A glutamate in an acidic loop, with an isoleucine close by on either side, marks this site on a structural protein from an unclassified Caudoviricetes virus. The binder is a 116-residue nanobody. Everything said here about binding comes from computed structures and outcomes, not from measurement.

Target sequence: MKRIATTNKNNIWYDYLIFKVGDAISHLSRDWINVSGSNSEPNNSSSDWVSTSQNSSSLKETIAATEDQTVIELTTDPDSVEVFINQAYQIEEIDYTYLDGTITMTNTLYEGDIINVRKF

Starting nanobody: EVQLVESGGGLVQAGGSLRLFCAASGFISSDNNAAWLRQAPGKRREWVALIFSDGTIRYADSVKDRFTISRDNAKNTVSLQMNSLKPEDTAIYFCARRDDYRRTLWGQGTQVTVSS

The predicted pose of the binder on its target:
């Protein structure tokens, strides 16, 4: 059974939805407007969607580190990030690197360190 | 606790030069990583020059060939020579240095203003 996107009160993308031109959806930390009437996955490569803005509820992650952790997998794939460990600003290329939703710390974290990520 | 103090900022005409200095108030190993970052009004903080413990240096594309980071181990200072300054270089400039406990120390910043 297919649901028409205009009845999706939560604005959450699912692959089974049917869209028309002008319908809006939230996906991958962004809001998208349908421009084709077709339903590919909303992303920067899709010809079916154009992005309008990031939504604020998905612009941040807070993660408690485990002992000896170096890799942090985000739930989304932002274009860029700002990283804080225990509220301390981290310098990209010195303290971490970022690629495709993955933050790799230069040094291991301790259990209980609080990782705050701002997404852009 | 060791503090960093930036100096050398000020107002300069486009095309001019400034040299920023970063001094430490106490002991920091001279071979730790150091960086200069900047933040313009309404913009995110961005690194502009990095110097790694092994002496490797990296510059942001926007300042490459105009800025030079250097380290004086005898004086335990880090500096940034800024040439051919443009109005878009206007920002607060911050020095950051890694301490021996894997923490990054920050200064309070020094204002650089480039008028057209």
């Amino acid at each position: 059974m297919k649901r028409i996107a205009t009845t999706n009160k939560n604005n959450i993308w699912y692959d089974y939805l049917i869209f028309k031109v002008g319908d809006a959806i939230s996906h991958l930390s962004r809001d998208w407007i349908n421009v084709s009437g077709s339903n590919s996955e909303p992303n920067n490569s899709s010809s079916d969607w154009v992005s309008t803005s990031q939504n604020s509820s998905s612009l941040k992650e807070t993660i408690a580190a485990t002992e000896d952790q170096t890799v942090i997998e985000l739930t989304t794939d932002p274009d860029s990030v700002e990283v804080f460990i225990n509220q301390a600003y981290q310098i990209e290329e010195i303290d971490y690197t970022y690629l495709d939703g993955t933050i790799t710390m230069t040094n291991t974290l301790y259990e209980g360190d609080i990782i705050n990520v701002r997404k852009f | 606790e060791v503090q960093l103090v930036e100096s050398g900022g000020g107002l300069v005409q486009a095309g001019g030069s400034l040299r920023l200095f970063c001094a430490a108030s106490g002991f920091i190993s001279s071979d730790n990583n150091a960086a200069w970052l900047r933040q313009a009004p309404g913009k995110r903080r961005e690194w502009v020059a990095l110097i790694f413990s092994d002496g490797t240096i990296r510059y942001a594309d926007s300042v490459k060939d105009r800025f030079t980071i250097s380290r004086d181990n005898a004086k335990n200072t880090v500096s940034l020579q800024m040439n051919s300054l443009k109005p878009e270089d206007t920002a607060i400039y911050f020095c950051a240095r890694r301490d021996d406990y894997r923490r990054t120390l920050w200064g309070q910043g020094t204002q650089v203003t480039v008028s057209s």

Numbering runs sequentially along each chain, not by an antibody scheme. The glutamate is the target's E93, which starts out paired with the binder's R58 and packed against its W47, L50 and F52. Nearby, the binder's framework covers the target's Y89 and I91, and its CDR3 reaches D95, N107 and Y110. Each trial makes substitutions in the incumbent, the best binder so far, and is compared with it.

## Trial 1

What does A35→V do in CDR1?

Prediction: It scores far below the incumbent. A35 only grazes the target's I91 and I94, and with valine the model finds no reliable pose. There may be no room for a branched side chain.

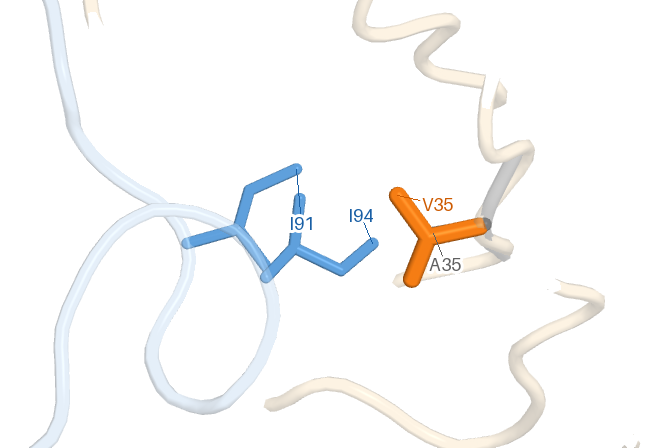
A35→V near the target's I91 and I94, with the old side chain gray, the new one orange and target residues blue. The close-ups each come from a single predicted structure, whose polar contacts are dashed; a bond that most other predictions lack is treated as absent in the text.

## Trial 2

How does R98→F fare in CDR3?

Prediction: Predicted affinity is much lower. R98 forms a salt bridge with the target's D95, which an uncharged ring cannot replace. That loss plausibly explains why the variant has no convincing placement.

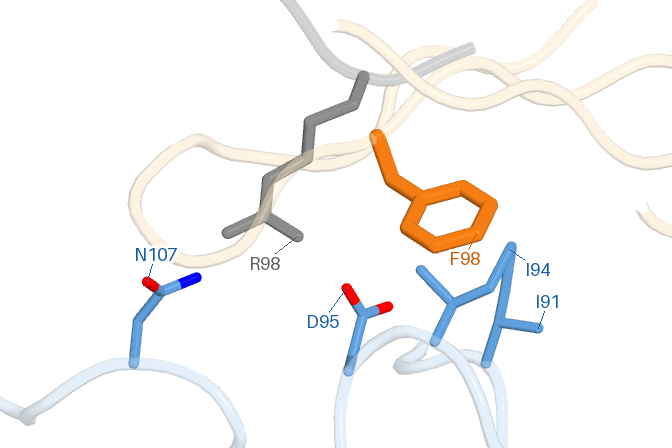
R98→F with the target's I91, I94, D95 and N107.

## Trial 3

What follows from N33→I in CDR1?

Prediction: The variant is predicted to bind far worse. N33 rests against the target's I94, seemingly a good partner for isoleucine, yet no dependable pose emerges. Asparagine's compact shape or polarity may matter more than added hydrophobic surface.

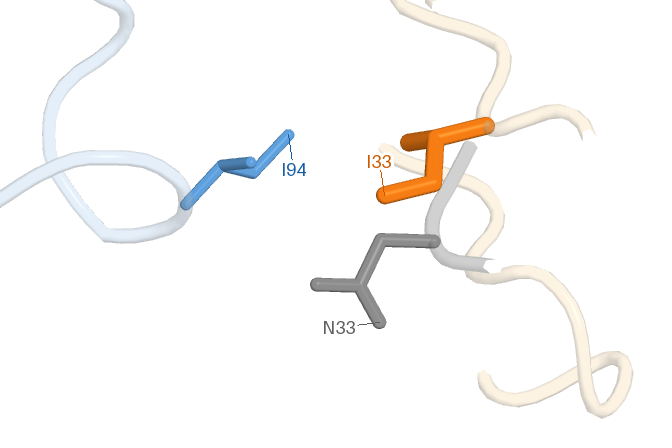
N33→I beside the target's I94.

## Trial 4

What about F52→I in CDR2 with R98→N?

Prediction: By the model, this pair is much less likely to bind. It removes the ring lying on the target's E93 and I94 and the charge facing D95. The pose becomes uncertain, and either loss could be responsible.

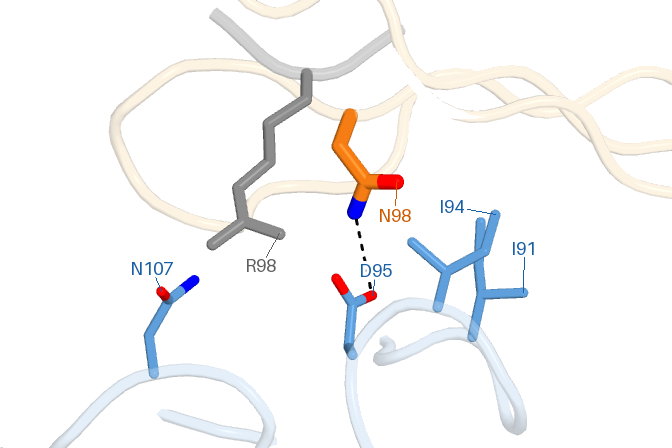
R98→N with the target's I91, I94, D95 and N107.

## Trial 5

How do A34→V, L50→M and R102→K fare across the three CDRs?

Prediction: They score far below the incumbent. A34 brushes the target's I94, L50 packs against E93 and I94, and R102 touches N107 while hydrogen-bonding to Y110 and the T108 backbone. The substitutions look conservative, but together they leave no trustworthy pose.

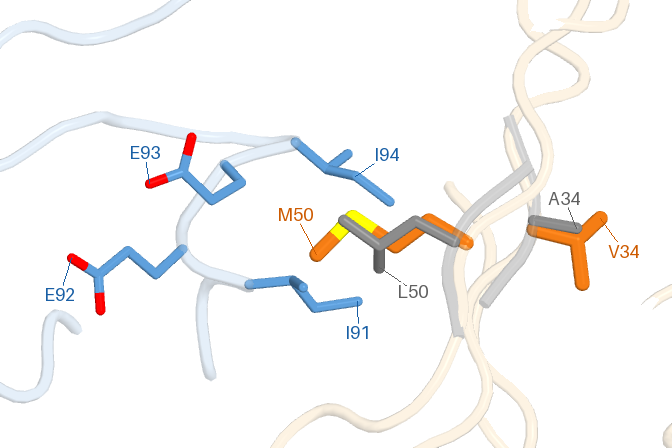
L50→M and A34→V near the target's I91, E92, E93 and I94.

## Trial 6

What happens with L50→Y, F52→D and R102→T?

Prediction: Predicted affinity is far lower, with no settled pose. Tyrosine adds bulk over the target's E93 and I94, aspartate brings negative charge toward E93, and threonine is probably too short for arginine's hydrogen bonds. Their effects cannot be separated.

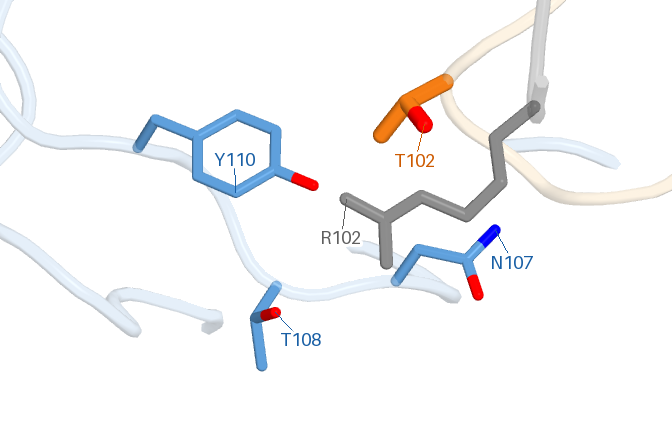
R102→T with the target's N107, T108 and Y110.

## Trial 7

What comes of F52→Y and R58→K in CDR2, with Y101→R in CDR3?

Prediction: This variant scores above the incumbent and replaces it. Y52 still packs on the target's I94 and adds a hydrogen bond to the E93 backbone, while K58 preserves the salt bridge to E93. R101 grazes N107 and Y110, where tyrosine had no steady contact, and the binder's R102 lets go of N107. The new hydrogen bond and extra positive charge may both help, but neither is isolated.

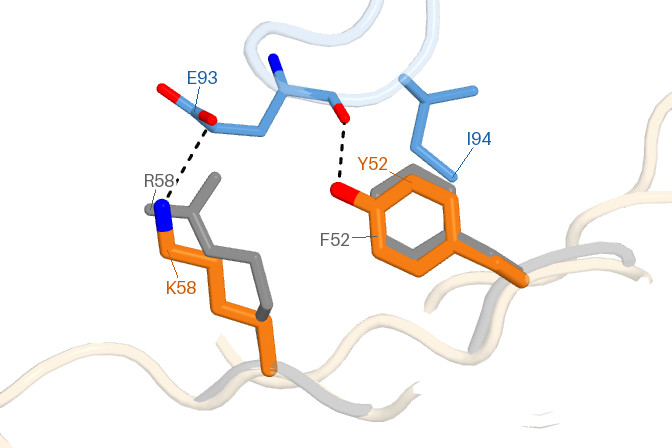
F52→Y and R58→K beside the target's E93 and I94.

## Trial 8

How does A96→E combine with R98→F in CDR3?

Prediction: The pair is predicted to bind much worse, and its placement is unresolved. Glutamate puts a charge where alanine skimmed the target's hydrophobic I91, and the bridge to D95 is removed. R98→F was already costly alone, so little is learned about glutamate.

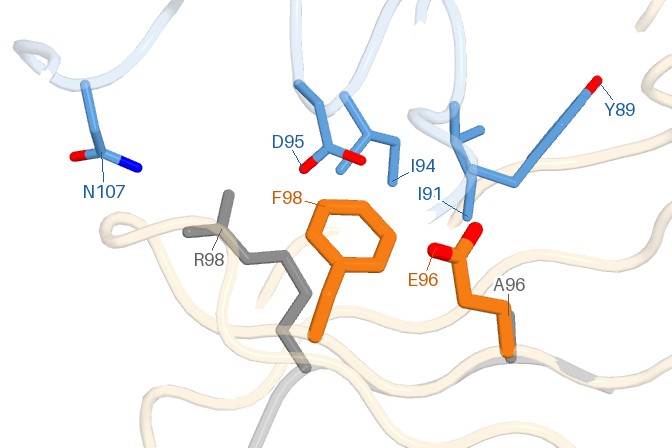
R98→F and A96→E with the target's Y89, I91, I94, D95 and N107.

## Trial 9

What do K58→R, R98→F and R101→Y do together?

Prediction: They make binding far less likely, by the model. Positions 58 and 101 return to their starting residues, so this amounts to trial 2 with Y52 added. No reliable pose appears, suggesting that the tyrosine cannot offset losing the charge opposite the target's D95.

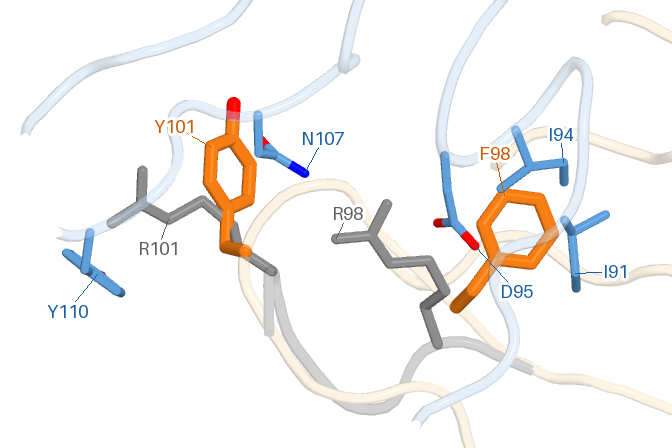
R101→Y and R98→F near the target's I94, D95, N107 and Y110.

## Trial 10

What is the effect of Y52→H, R101→L and, in CDR3, T104→I?

Prediction: The variant scores far below the incumbent and cannot be placed with confidence. Histidine may not reach the target's E93 backbone as tyrosine does. Leucine removes a charge near N107 and Y110, and isoleucine replaces a threonine lightly touching I91 and D95. Any of these could contribute.

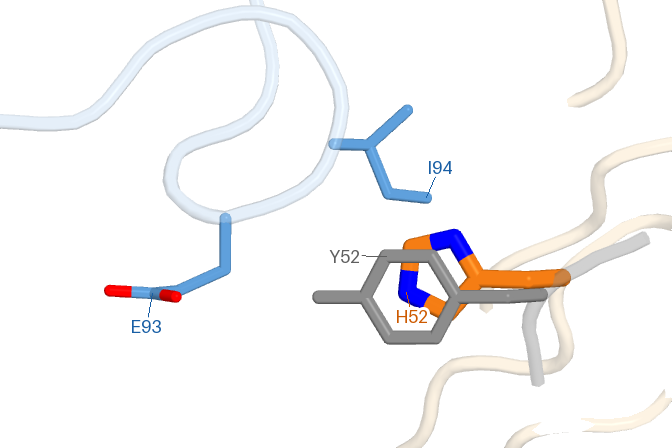
Y52→H beside the target's E93 and I94.

## Trial 11

How does A35→L fare?

Prediction: Predicted affinity is much lower. Where alanine grazed the target's I91 and I94, leucine packs on Y89 and I91, but in a different pose. Taken with valine, this suggests that the original arrangement cannot accommodate extra bulk here.

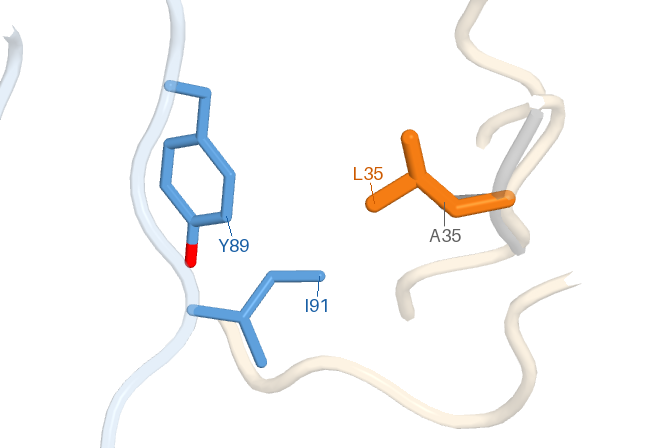
A35→L with the target's Y89 and I91.

## Trial 12

What does Y52→K do?

Prediction: It is predicted to bind worse, though the drop is less steep than the earlier ones. Lysine keeps the hydrogen bond to the target's E93 backbone but loses the packing on I94. The ring appears to supply something that a flexible hydrogen-bond donor does not.

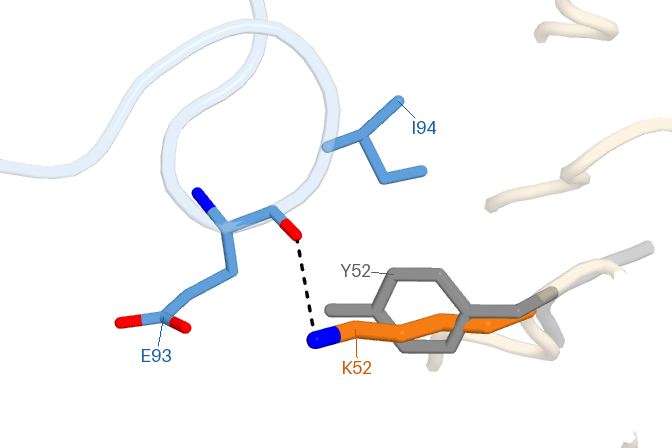
Y52→K beside the target's E93 and I94.

## Trial 13

What follows from A35→G with R98→K?

Prediction: Predicted affinity is higher, and both substitutions enter the incumbent. G35 has no steady target contact, while K98 keeps the salt bridge to the target's D95 and also packs on I94. The binder's R45 gains a backbone hydrogen bond to Y89, and its R102 shifts its packing from Y110 to N107. Smaller residues may let the surfaces settle closer, although neither substitution is tested alone.

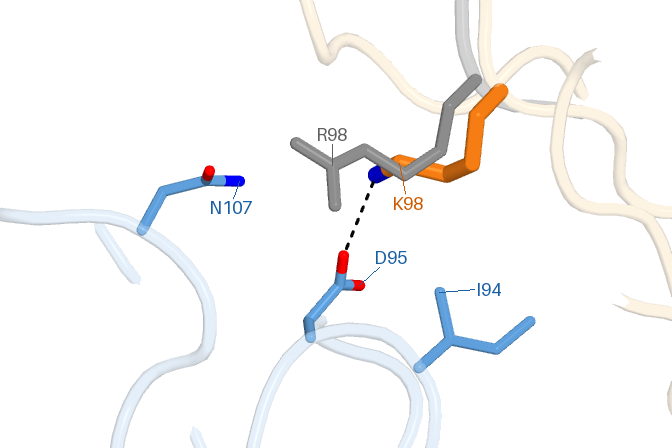
R98→K with the target's I94, D95 and N107.

## Trial 14

How do L50→I and Y52→E fare in CDR2?

Prediction: They score far below the incumbent, with no dependable pose. Isoleucine reshapes the side chain lying on the target's E93 and I94. Glutamate swaps the ring that packs and hydrogen-bonds at E93 for a like charge, so repulsion is one possible cause.

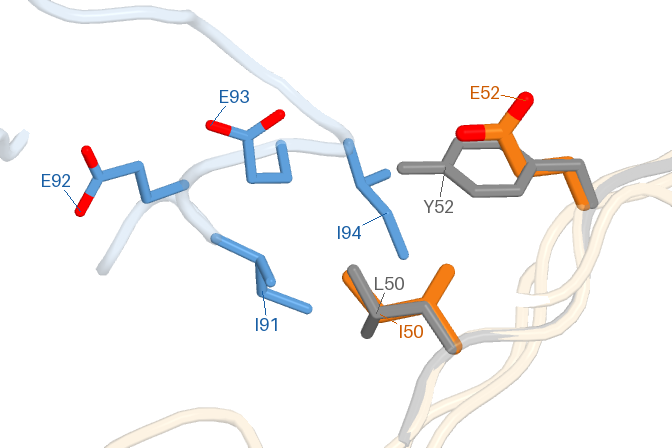
L50→I and Y52→E near the target's I91, E92, E93 and I94.

## Trial 15

What about I28→L in CDR1, with Y52→D and K58→R?

Prediction: By the model, the variant is much less likely to bind, and its pose is uncertain. I28 has no steady target contact, and arginine at 58 bridged to the target's E93 in the starting design. Suspicion therefore falls on aspartate replacing the ring beside E93, without proof.

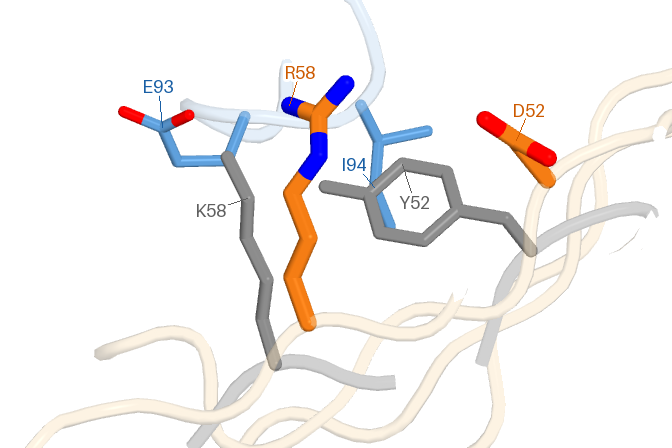
K58→R and Y52→D beside the target's E93 and I94.

## Trial 16

What does D31→N do in CDR1?

Prediction: It scores about level with the incumbent, which stays. Neither residue makes steady contact with the target, and removing this negative charge seems to matter little.

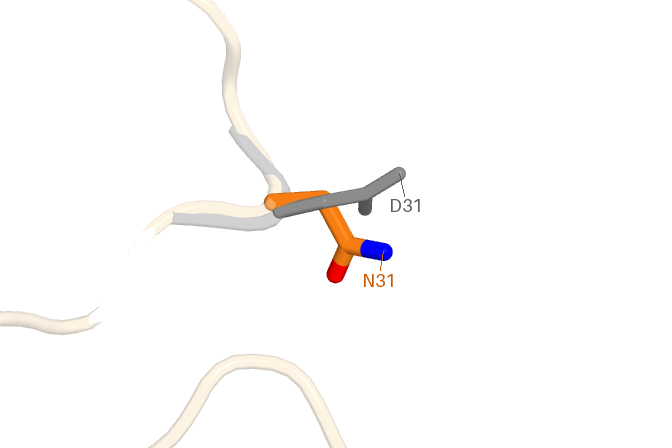
D31→N, with no target residue close enough to be drawn.

## Trial 17

What happens with L50→W, A96→I and R102→V?

Prediction: The variant is predicted to bind far worse and finds no convincing pose. Larger side chains at 50 and 96 may crowd the target's E93, I94 and I91, while valine shortens the side chain that reached N107. No single culprit can be named.

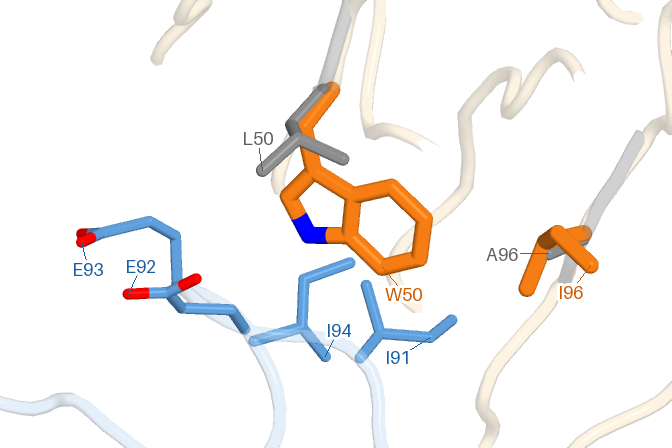
L50→W and A96→I near the target's I91, E92, E93 and I94.

## Trial 18

How does N33→Y fare?

Prediction: It scores far below the incumbent. Asparagine touches only the target's I94, whereas tyrosine also packs on I91 and D95 and hydrogen-bonds to D95. The binder's K98 gains a hydrogen bond to Q90, but its W47 moves from E92 and E93 to I91 and I94, and its R45 loses the backbone hydrogen bond to Y89. The added contacts seem to come at the expense of the wider fit.

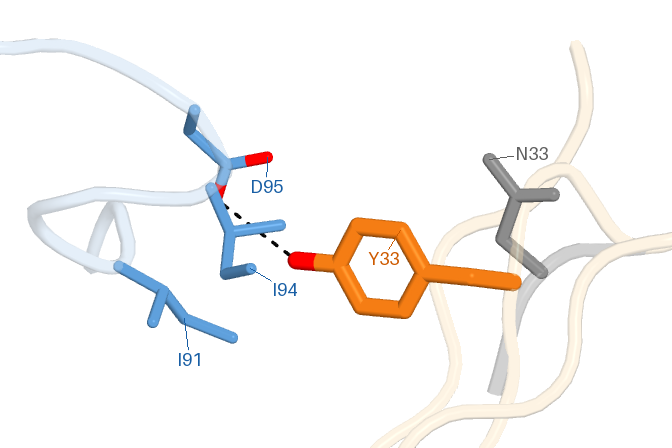
N33→Y with the target's I91, I94 and D95.

## Trial 19

What comes of D99→A in CDR3?

Prediction: It is predicted to bind better and becomes the incumbent. Neither residue has steady contact with the target, but the neighbours rearrange. The binder's R101 now packs on the target's N107, while its R102 leaves N107 to pack on Y110 and form a salt bridge with D113. Removing the acid may free these arginines or reshape the loop.

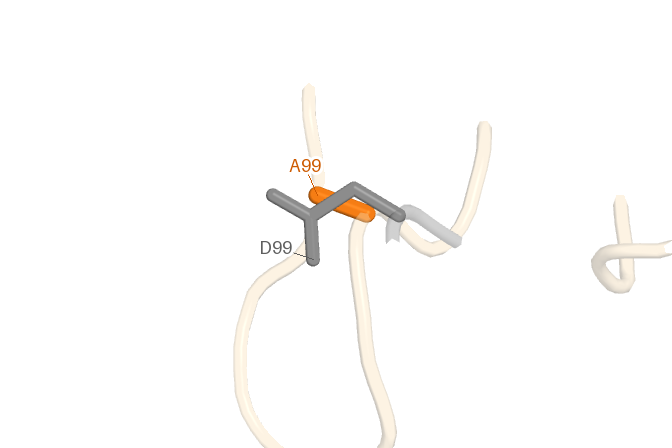
D99→A, with no target residue close enough to be drawn.

## What this target wants

The best design carries A35→G, F52→Y, R58→K, R98→K, D99→A and Y101→R. It scores far above the start, and its interface is confidently modelled.

Final nanobody: EVQLVESGGGLVQAGGSLRLFCAASGFISSDNNAGWLRQAPGKRREWVALIYSDGTIKYADSVKDRFTISRDNAKNTVSLQMNSLKPEDTAIYFCARKADRRRTLWGQGTQVTVSS

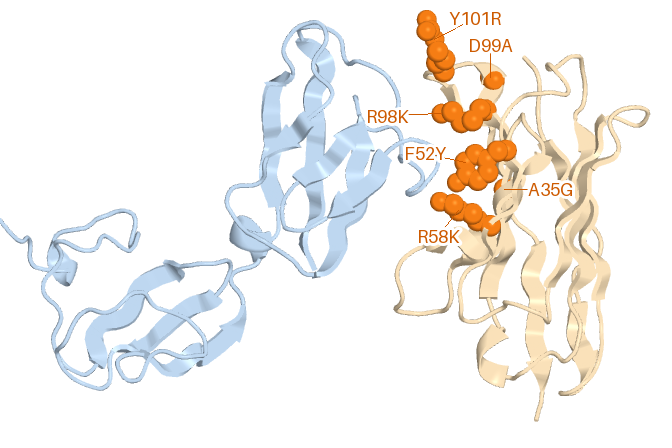
The final complex, with the target pale blue, the binder pale orange and side chains that differ from the start as orange spheres.

The predictions favor positive charges placed against the target's acids: the binder's K58 at E93, K98 at D95 and R102 at D113, with R101 alongside at N107. They also favor a ring at binder position 52, where tyrosine both packs on I94 and hydrogen-bonds to the E93 backbone. Binder positions 33 and 35 do best with compact asparagine and tiny glycine or alanine, and position 99 prefers alanine to aspartate.

The binder's framework also carries the modelled interface, though it is never varied. L37 and W106 cover the target's I91, R45 and W106 meet Y89, W47 lies on E92 and E93, and R44 reaches S80, E82 and F120.

The predictions argue against larger hydrophobic residues at binder positions 33 and 35 and against an uncharged residue at 98. Acids at 52, larger residues at 96 and replacements for L50 or R102 also fare poorly, but only in combinations, so those warnings are less certain.